Interviewer: The target is a ribonucleases P/MRP subunit Pop8-like domain-containing protein from Agaricomycetes, possibly just one domain of it: MEPANHYIRFSVSPPNTDALTLRKALQDALSQTFGLVAANTYIDILWVAEDGTEVVLRVARSNAQRVLSAVAASAAYPRLSLVKSSAFLPSLLSVEPLS

The starting design is a 94-residue minibinder: MKEYKNLTLKELEEEIKKLAEKHGPKLYEFFKEAISDILYLVRKTKTKIVSQLPYKTESGIFLQFDITVREKKGEYIFSVRIIEAESIEEAQNQ

In silico complex, binder last:
């Protein structure tokens, strides 16, 4: 069976440890790219790095491409850059270990 | 808003079961799946994990779970803040 979730690891610049600030950056990116209602896309923030340089998200598989596209097109602050996405959470660790 | 400090996993699951009695059994299933992912990350990173999980109940109430977890002496220790609101924006401004 295929999992219903998709996991996304972003780098964060400048570093930010505040989950609310990171969520607002994601919501702004979504609304700028896909319209105001897209900011209501449900996003689980699973992990915020202690040094503020990375975040791991979990989203419904149906929303993964929307989130990835919005972030890629965004000038929102702080800047989020894709490290890796996968339906399989351990795959996110294969690029660089989480710090 | 309810706030819990230094819960064990068992204590946290019991509190979420109570909340699921009020808001429906899908809440408990959602929470179990999210916690499984969070605990995997705690084990692999060996760091404190900070998570934020929004949830919309069947009745339309929004919940936000602000979770901090770390491993201490072979056990997982949770601090959880649970925010109820009429919208996700309202919950995030609490």
């Amino acid at each position: 069976m295929e999992p219903a979730n998709h996991y996304i690891r972003f780098s964060v610049s400048p570093p930010n440890t505040d989950a609310l600030t990171l969520r607002k950056a994601l919501q702004d990116a979504l609304s700028q790219t896909f319209g105001l209602v897209a900011a209501n896309t449900y996003i689980d923030i699973l992990w915020v790095a202690e040094d503020g340089t990375e975040v791991v998200l979990r989203v419904a598989r149906s929303n993964a491409q929307r989130v990835l596209s919005a972030v890629a097109a965004s000038a929102a602050y702080p800047r989020l850059s894709l490290v890796k996405s996968s339906a399989f959470l351990p795959s996110l660790l294969s690029v660089e270990p989480l710090s | 808003m309810k706030e819990y400090k230094n819960l064990t996993l068992k204590e946290l699951e019991e509190e979420i079961k109570k909340l699921a009695e009020k808001h429906g059994p899908k809440l408990y299933e959602f929470f179990k799946e999210a916690i499984s992912d969070i605990l995997y990350l705690v084990r692999k990173t060996k760091t404190k994990i900070v998570s934020q999980l929004p949830y919309k109940t069947e009745s339309g109430i929004f919940l936000q779970f602000d979770i901090t977890v770390r491993e201490k002496k072979g056990e997982y220790i949770f601090s959880v803040r649970i925010i109820e609101a009429e919208s996700i924006e309202e919950a995030q401004n609490q």

Where do they meet?

Designer: The binder's second strand runs along the target's strand from Asp44 to Val48, near target Tyr42 and Arg23. Its second helix lies across target Tyr7, Leu46, Arg58, Leu89 and Leu93. All structures and binding effects here are computed by a predictive model, not measured in a laboratory. Each variant is compared with the baseline, the best design so far.

Interviewer: Suppose Ser51Val is introduced into the binder. What happens to binding?

Designer: It is predicted to weaken. Ser51, on the second strand, hydrogen-bonds to the backbone of target Leu46. Valine still rests against that residue but has no hydroxyl to make the bond, which probably explains the drop. Binder Phe62 also loses contact with target Tyr42. Serine stays.

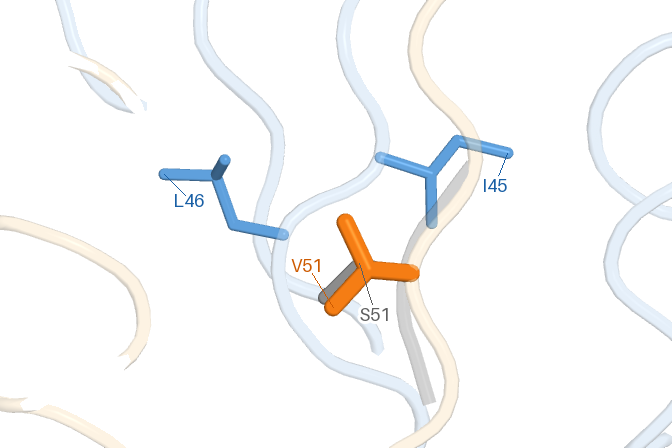
Ser51Val near target Ile45 and Leu46, with the old side chain gray, the new one orange and target residues blue. Only one of the repeated predictions is pictured each time, with dashes for its possible hydrogen bonds; a bond that most other predictions lack is treated as absent in the text.

Interviewer: I'm deciding whether to order Pro54Leu. Does it bind better or worse?

Designer: Better, the predictions say. Pro54 sits against target Arg23, Tyr42 and Ile43. Leucine gives up those contacts but makes a backbone hydrogen bond to target Asp44, and binder Phe30 now meets Asp44 too. Proline lacks a backbone NH, so replacing it may extend the pairing between strands. This becomes the baseline.

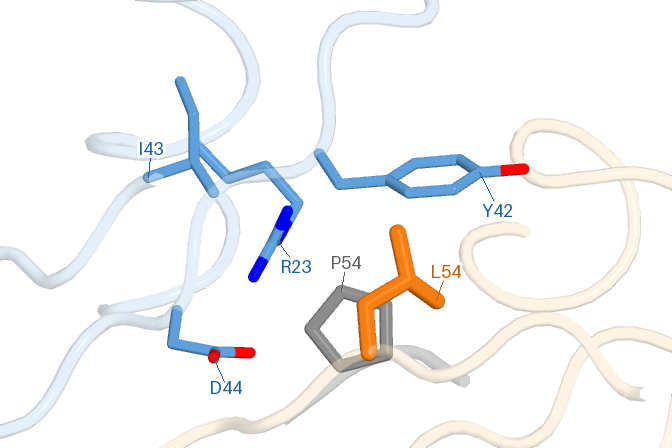
Pro54Leu with target Arg23, Tyr42, Ile43 and Asp44.

Interviewer: Is Asp37Arg worth synthesizing for tighter binding?

Designer: No, predicted binding is far worse. Asp37, on the second helix, forms a salt bridge with target Arg58. Arginine keeps the hydrogen bond to target Tyr7 but loses the bridge and a contact with target Leu46. Putting a positive charge beside another is the likely problem.

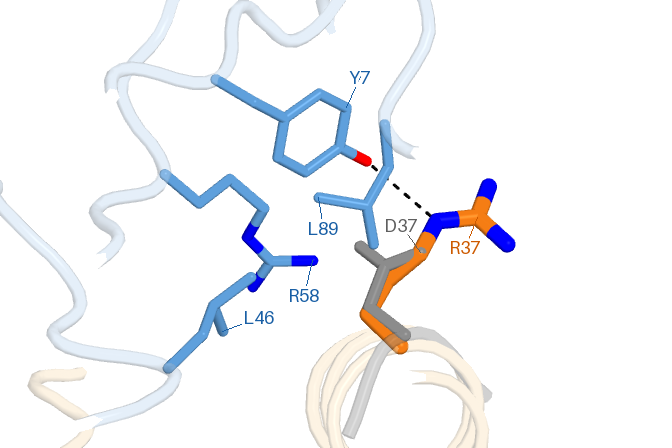
Asp37Arg with target Tyr7, Leu46, Arg58 and Leu89.

Interviewer: Does Tyr4Phe favor binding or disfavor it?

Designer: Neither, in the model. Position 4 is on the binder's first strand, and neither ring makes lasting contact with the target. Tyrosine stays.

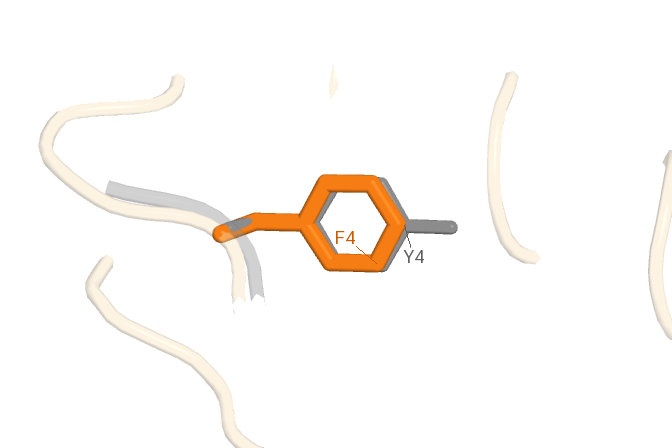
Tyr4Phe, with no target residue close enough to draw.

Interviewer: What would Leu41Tyr do?

Designer: It is expected to weaken binding greatly. Leu41, on the second helix, nestles against target Leu46 and Leu89. Tyrosine keeps Leu89 and reaches target Val56 and Leu93, but loses Leu46, while binder Thr45 parts from target Leu98. The larger, polar-tipped ring probably fits this hydrophobic patch poorly.

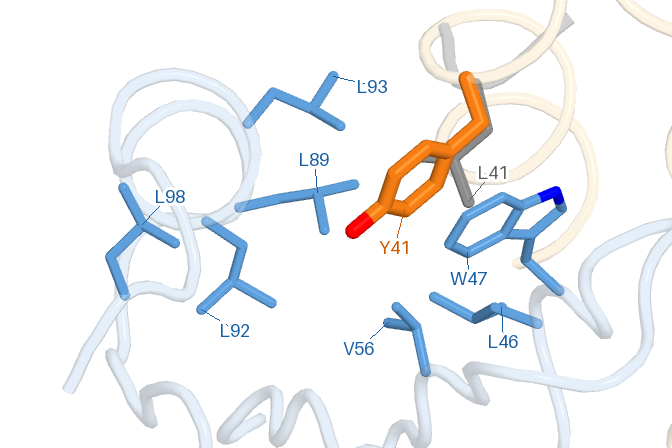
Leu41Tyr among target Leu46, Val56, Leu89, Leu93 and Leu98.

Interviewer: How does Leu54Ile+Ile88Glu compare with the baseline?

Designer: Predicted binding drops. Isoleucine at 54 touches target Arg23 but lacks the backbone bond to target Asp44. On the third helix, Ile88 lies against target Asn40 and Tyr42, whereas glutamate only grazes target Ala39 and Asn40. Either loss could be responsible, and neither mutation is kept.

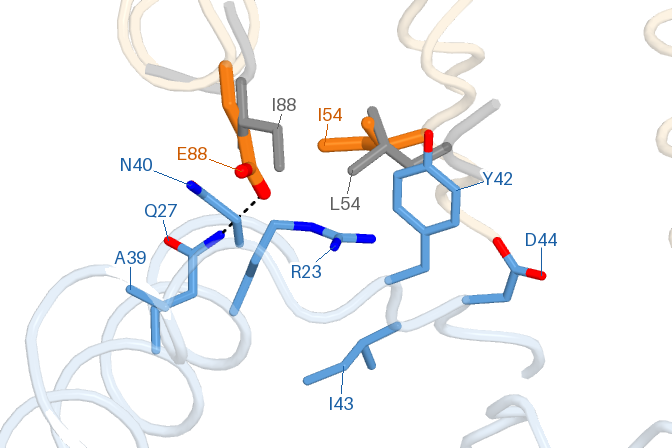
Leu54Ile+Ile88Glu with target Arg23, Ala39, Asn40, Tyr42 and Asp44.

Interviewer: Is Leu53Val+Ile88Thr worth making?

Designer: No, it is predicted to bind far worse. Val53 still meets target Asp44, and Thr88 keeps target Tyr42 but loses target Asn40. Elsewhere, binder Val50 loses its backbone bond to target Val48, binder Phe30 leaves target Asp44, and binder Asp37 leaves target Leu46. The smaller side chains may unsettle the wider interface, though I can't separate their effects.

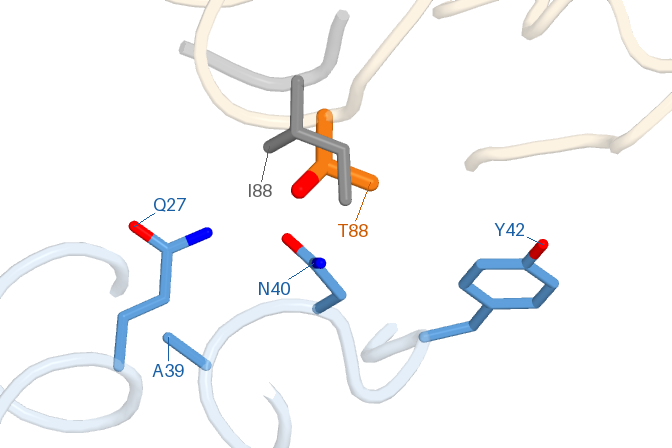
Ile88Thr with target Asn40 and Tyr42.

Interviewer: Does Ala34Ser+Gln64Met help or hurt?

Designer: It helps, according to the model. Ala34, on the second helix, only brushes target Arg58, while serine's hydroxyl hydrogen-bonds to it. On the third strand, Gln64 has no stable contact and methionine just reaches target Arg23. The new bond is a plausible cause, but neither mutation is tested alone. Both enter the baseline.

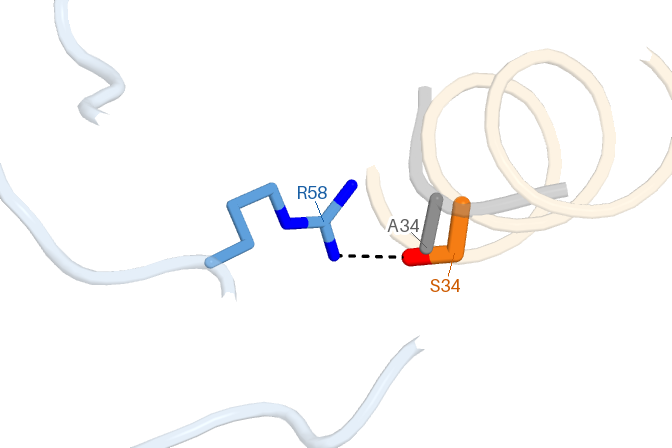
Ala34Ser beside target Arg58.

Interviewer: Suppose we introduce Lys26Ser+Glu86Asp. What happens?

Designer: Little change is predicted. Position 26 is in the second helix and 86 is in a loop, and neither engages the target before or after. The baseline stands.

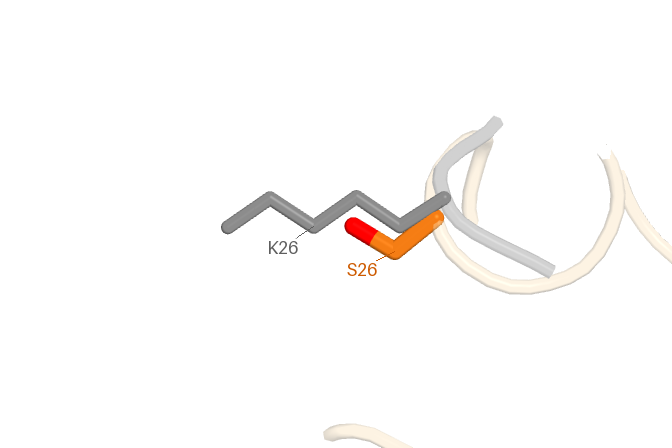
Lys26Ser, with no target residue near enough to show.

Interviewer: If I order Asp37Glu, should I expect better or worse binding?

Designer: About the same, by prediction. Glutamate keeps the salt bridge with target Arg58, the hydrogen bond to target Tyr7 and the contact with target Leu89. Like arginine, it loses target Leu46, which suggests that arginine's trouble is its charge. Aspartate stays.

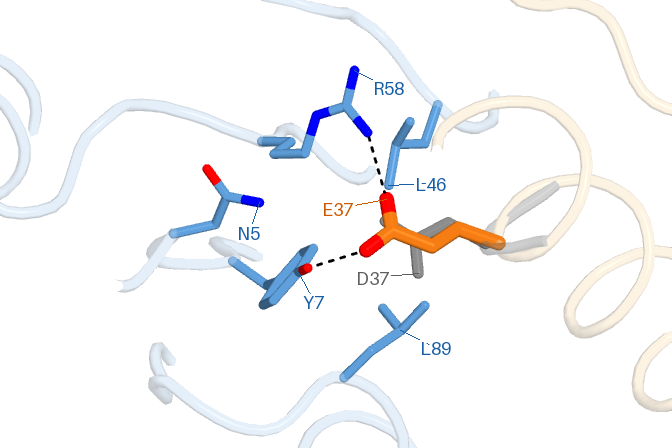
Asp37Glu with target Tyr7, Leu46, Arg58 and Leu89.

Interviewer: Is Gln92His worth synthesizing?

Designer: No, modelled binding is weaker. Gln92, on the third helix, lies against target Leu20 and Arg23 and hydrogen-bonds to target Gln27. Histidine keeps the bond and the Arg23 contact, but trades Leu20 for packing against target Lys24 and Gln27. The flexible glutamine may fit better beside Leu20 than a rigid ring does.

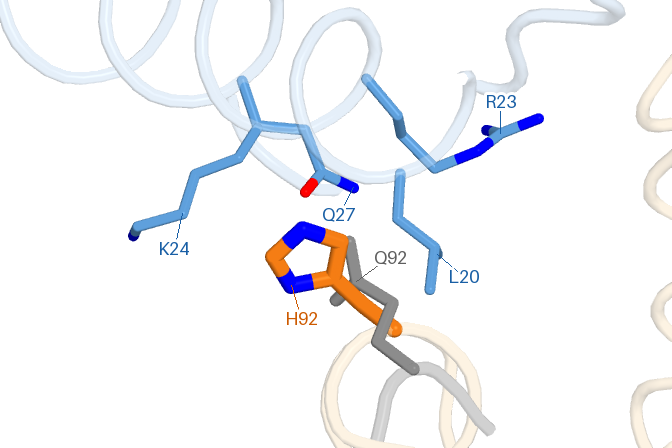
Gln92His with target Leu20, Arg23, Lys24 and Gln27.

Interviewer: Does Glu33Tyr favor binding or disfavor it?

Designer: Neither, the predictions suggest. Glu33, on the second helix, hydrogen-bonds to target Asn5. Tyrosine instead leans on target Pro3 and Arg58, so new packing may offset the lost bond. Glutamate is retained.

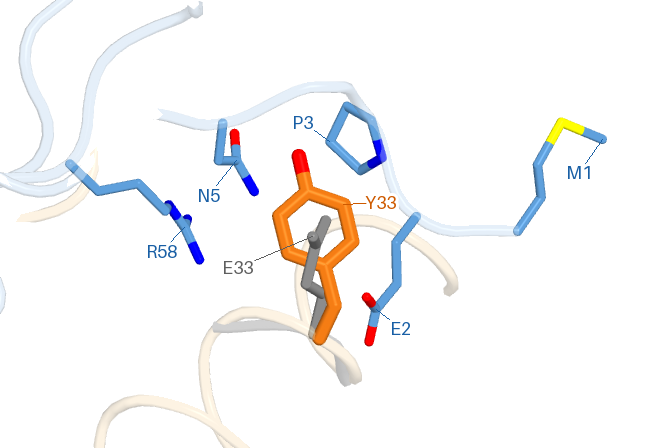
Glu33Tyr with target Pro3, Asn5 and Arg58.

Interviewer: What would happen with Ile83Val?

Designer: Predicted binding hardly moves. This position on the fourth strand has no steady hold on the target with either side chain, and isoleucine stays.

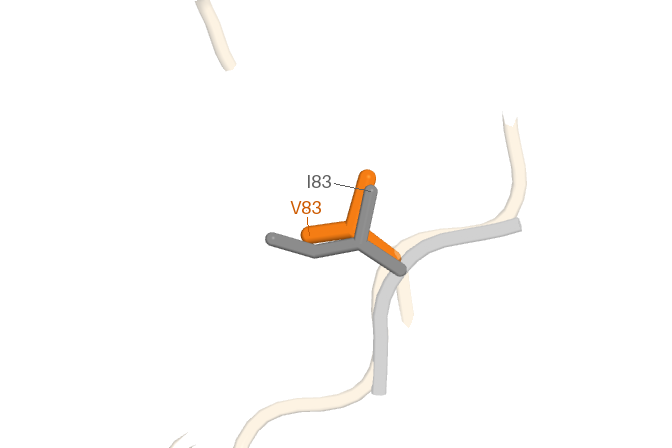
Ile83Val, with no target residue within drawing range.

Interviewer: Is Thr45Met better or worse than the baseline?

Designer: They are predicted to be about level. Thr45, on the second helix, touches target Trp47 and Leu98. Methionine keeps Trp47 and swaps Leu98 for target Leu93. Binder Leu41 also reaches Leu93, and binder Thr47 and Lys48 pick up target Glu50. These extra contacts bring no evident gain, so threonine stays.

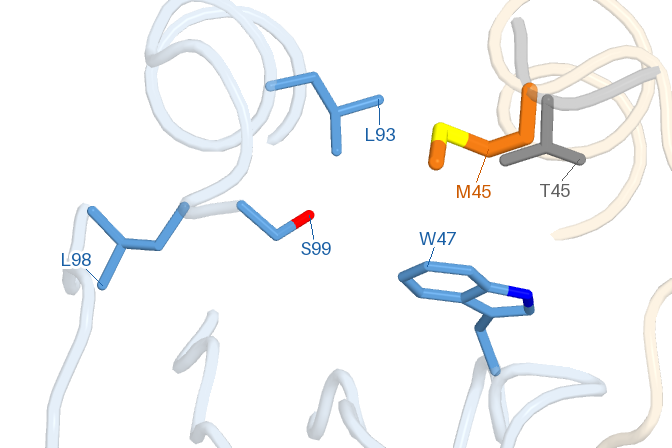
Thr45Met with target Trp47, Leu93 and Leu98.

Interviewer: Would Phe62Val be worth making?

Designer: Yes, it is predicted to bind more tightly. Phe62, on the third strand, rests on target Tyr42, which valine scarcely reaches. But binder Leu54 now settles against both Tyr42 and target Arg23. Removing the bulky ring may give the leucine room. This is the new baseline.

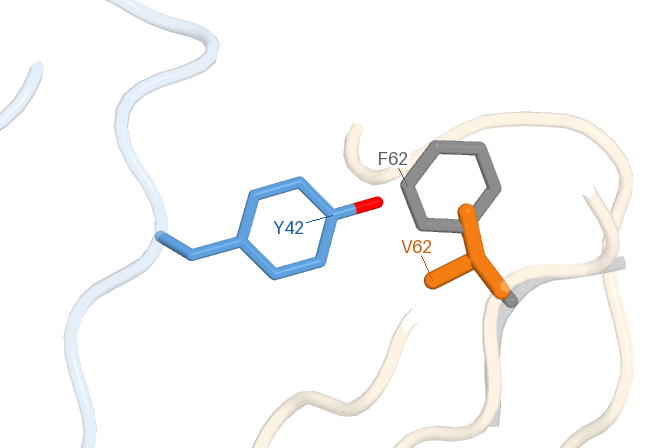
Phe62Val beside target Tyr42.

Interviewer: Which way does Tyr40Ala push binding?

Designer: Neither way, in the model. Tyr40, on the second helix, covers target Leu89, Pro90 and Leu93, while alanine only skims the two leucines. Binder Leu41 gains target Leu93, perhaps compensating, and binder Thr47 loses target Glu50. Tyrosine stays, although its broad contact seems dispensable.

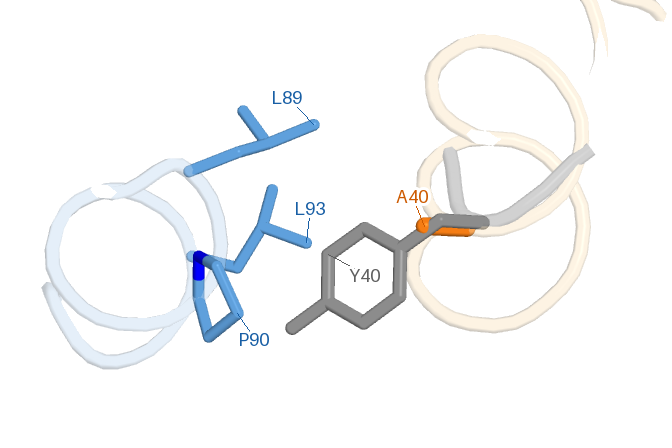
Tyr40Ala with target Leu89, Pro90 and Leu93.

Interviewer: Suppose Phe30Tyr+Thr45Ser goes in. What then?

Designer: Binding is expected to stay about the same. On the second helix, Tyr30 keeps phenylalanine's contact with target Asp44 and adds a hydrogen bond to it. Ser45 loses target Trp47 but keeps target Leu98, which binder Leu41 now touches too. The effects may cancel, or both be small. Neither mutation is adopted.

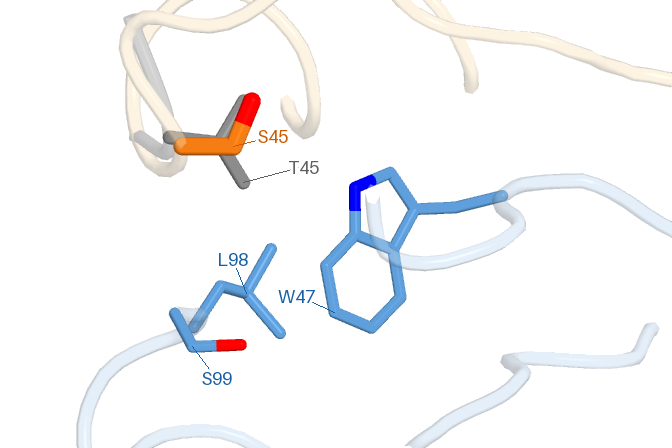
Thr45Ser with target Trp47 and Leu98.

Interviewer: I'm considering ordering Gln52Glu+Leu53Glu. Better or worse?

Designer: Far worse, by prediction. Glu52 keeps glutamine's backbone bonds and turns its side-chain hydrogen bond with target Arg23 into a salt bridge. Glu53 forms a salt bridge with target Arg58, but puts a negative charge beside target Asp44, where leucine sits in the baseline. Binder Ser34 and Ser51 lose their hydrogen bonds to target Arg58 and Leu46, respectively. Repulsion and those losses probably outweigh the two bridges, though neither mutation is isolated.

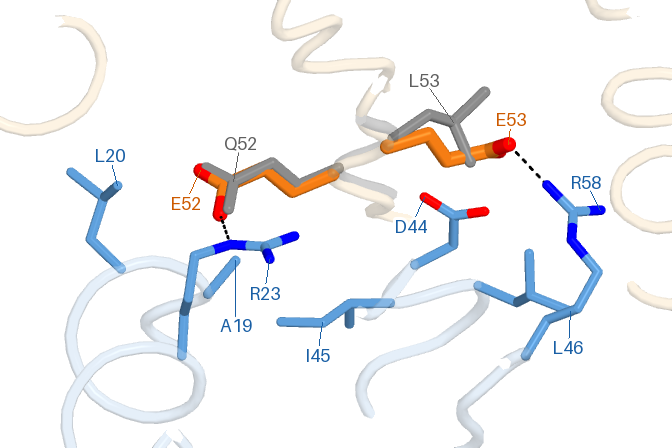
Gln52Glu+Leu53Glu with target Arg23, Asp44, Leu46 and Arg58.

Interviewer: Is Leu54Asn worth synthesizing?

Designer: No, it is predicted to bind worse. Asparagine keeps the backbone bond to target Asp44 and the contact with target Tyr42, and adds a hydrogen bond to the backbone of target Ile43. But it loses target Arg23, while binder Val50 loses its bond to target Val48 and binder Gln52 leaves target Ala19. So the Asp44 bond alone seems insufficient, and leucine's nonpolar bulk probably helps seat the strand.

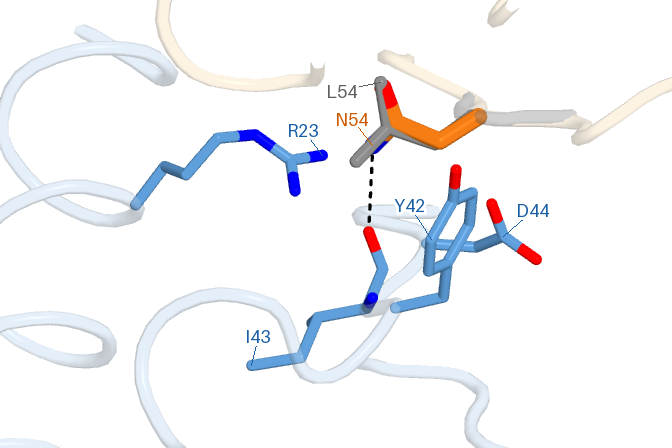
Leu54Asn with target Arg23, Tyr42, Ile43 and Asp44.

Interviewer: Which design comes out best overall?

Designer: The one carrying Ala34Ser+Pro54Leu+Phe62Val+Gln64Met. It is predicted to bind far better than the starting design, and its modelled interface is confident.

Its sequence is: MKEYKNLTLKELEEEIKKLAEKHGPKLYEFFKESISDILYLVRKTKTKIVSQLLYKTESGIVLMFDITVREKKGEYIFSVRIIEAESIEEAQNQ

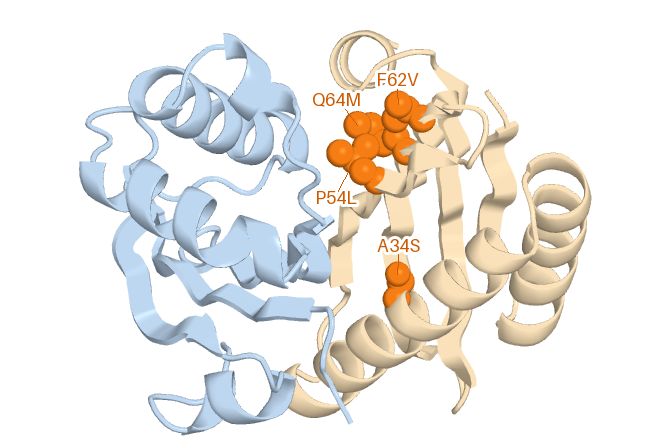
The final complex, with the target pale blue, the binder pale orange and side chains that differ from the start as orange spheres.

Interviewer: So what does this target want from a binder?

Designer: The predictions favor a well-paired edge strand, with binder Val50, Gln52 and Leu54 making backbone bonds to target Val48, Ile45 and Asp44. Along it they prefer serine at 51 to bond to target Leu46, and leucine at 54, with a small neighbor at 62, to pack against target Arg23 and Tyr42.

On the second helix, they favor an acidic residue at 37 facing target Arg58 and Tyr7, possibly helped by serine at 34, and leucine at 41 for the patch around target Leu46 and Leu89. Glutamine at 92 suits the spot by target Leu20 and Gln27. Leu53 and Ile88 look worth keeping, though they only change in pairs. Binder positions 33, 40 and 45 appear tolerant.

The predictions argue against a positive charge at 37, a bulky ring at 41, histidine at 92, proline or asparagine at 54, and probably an acid at 53 beside target Asp44. They reward added contacts less reliably than a good fit that leaves the existing hydrogen bonds intact.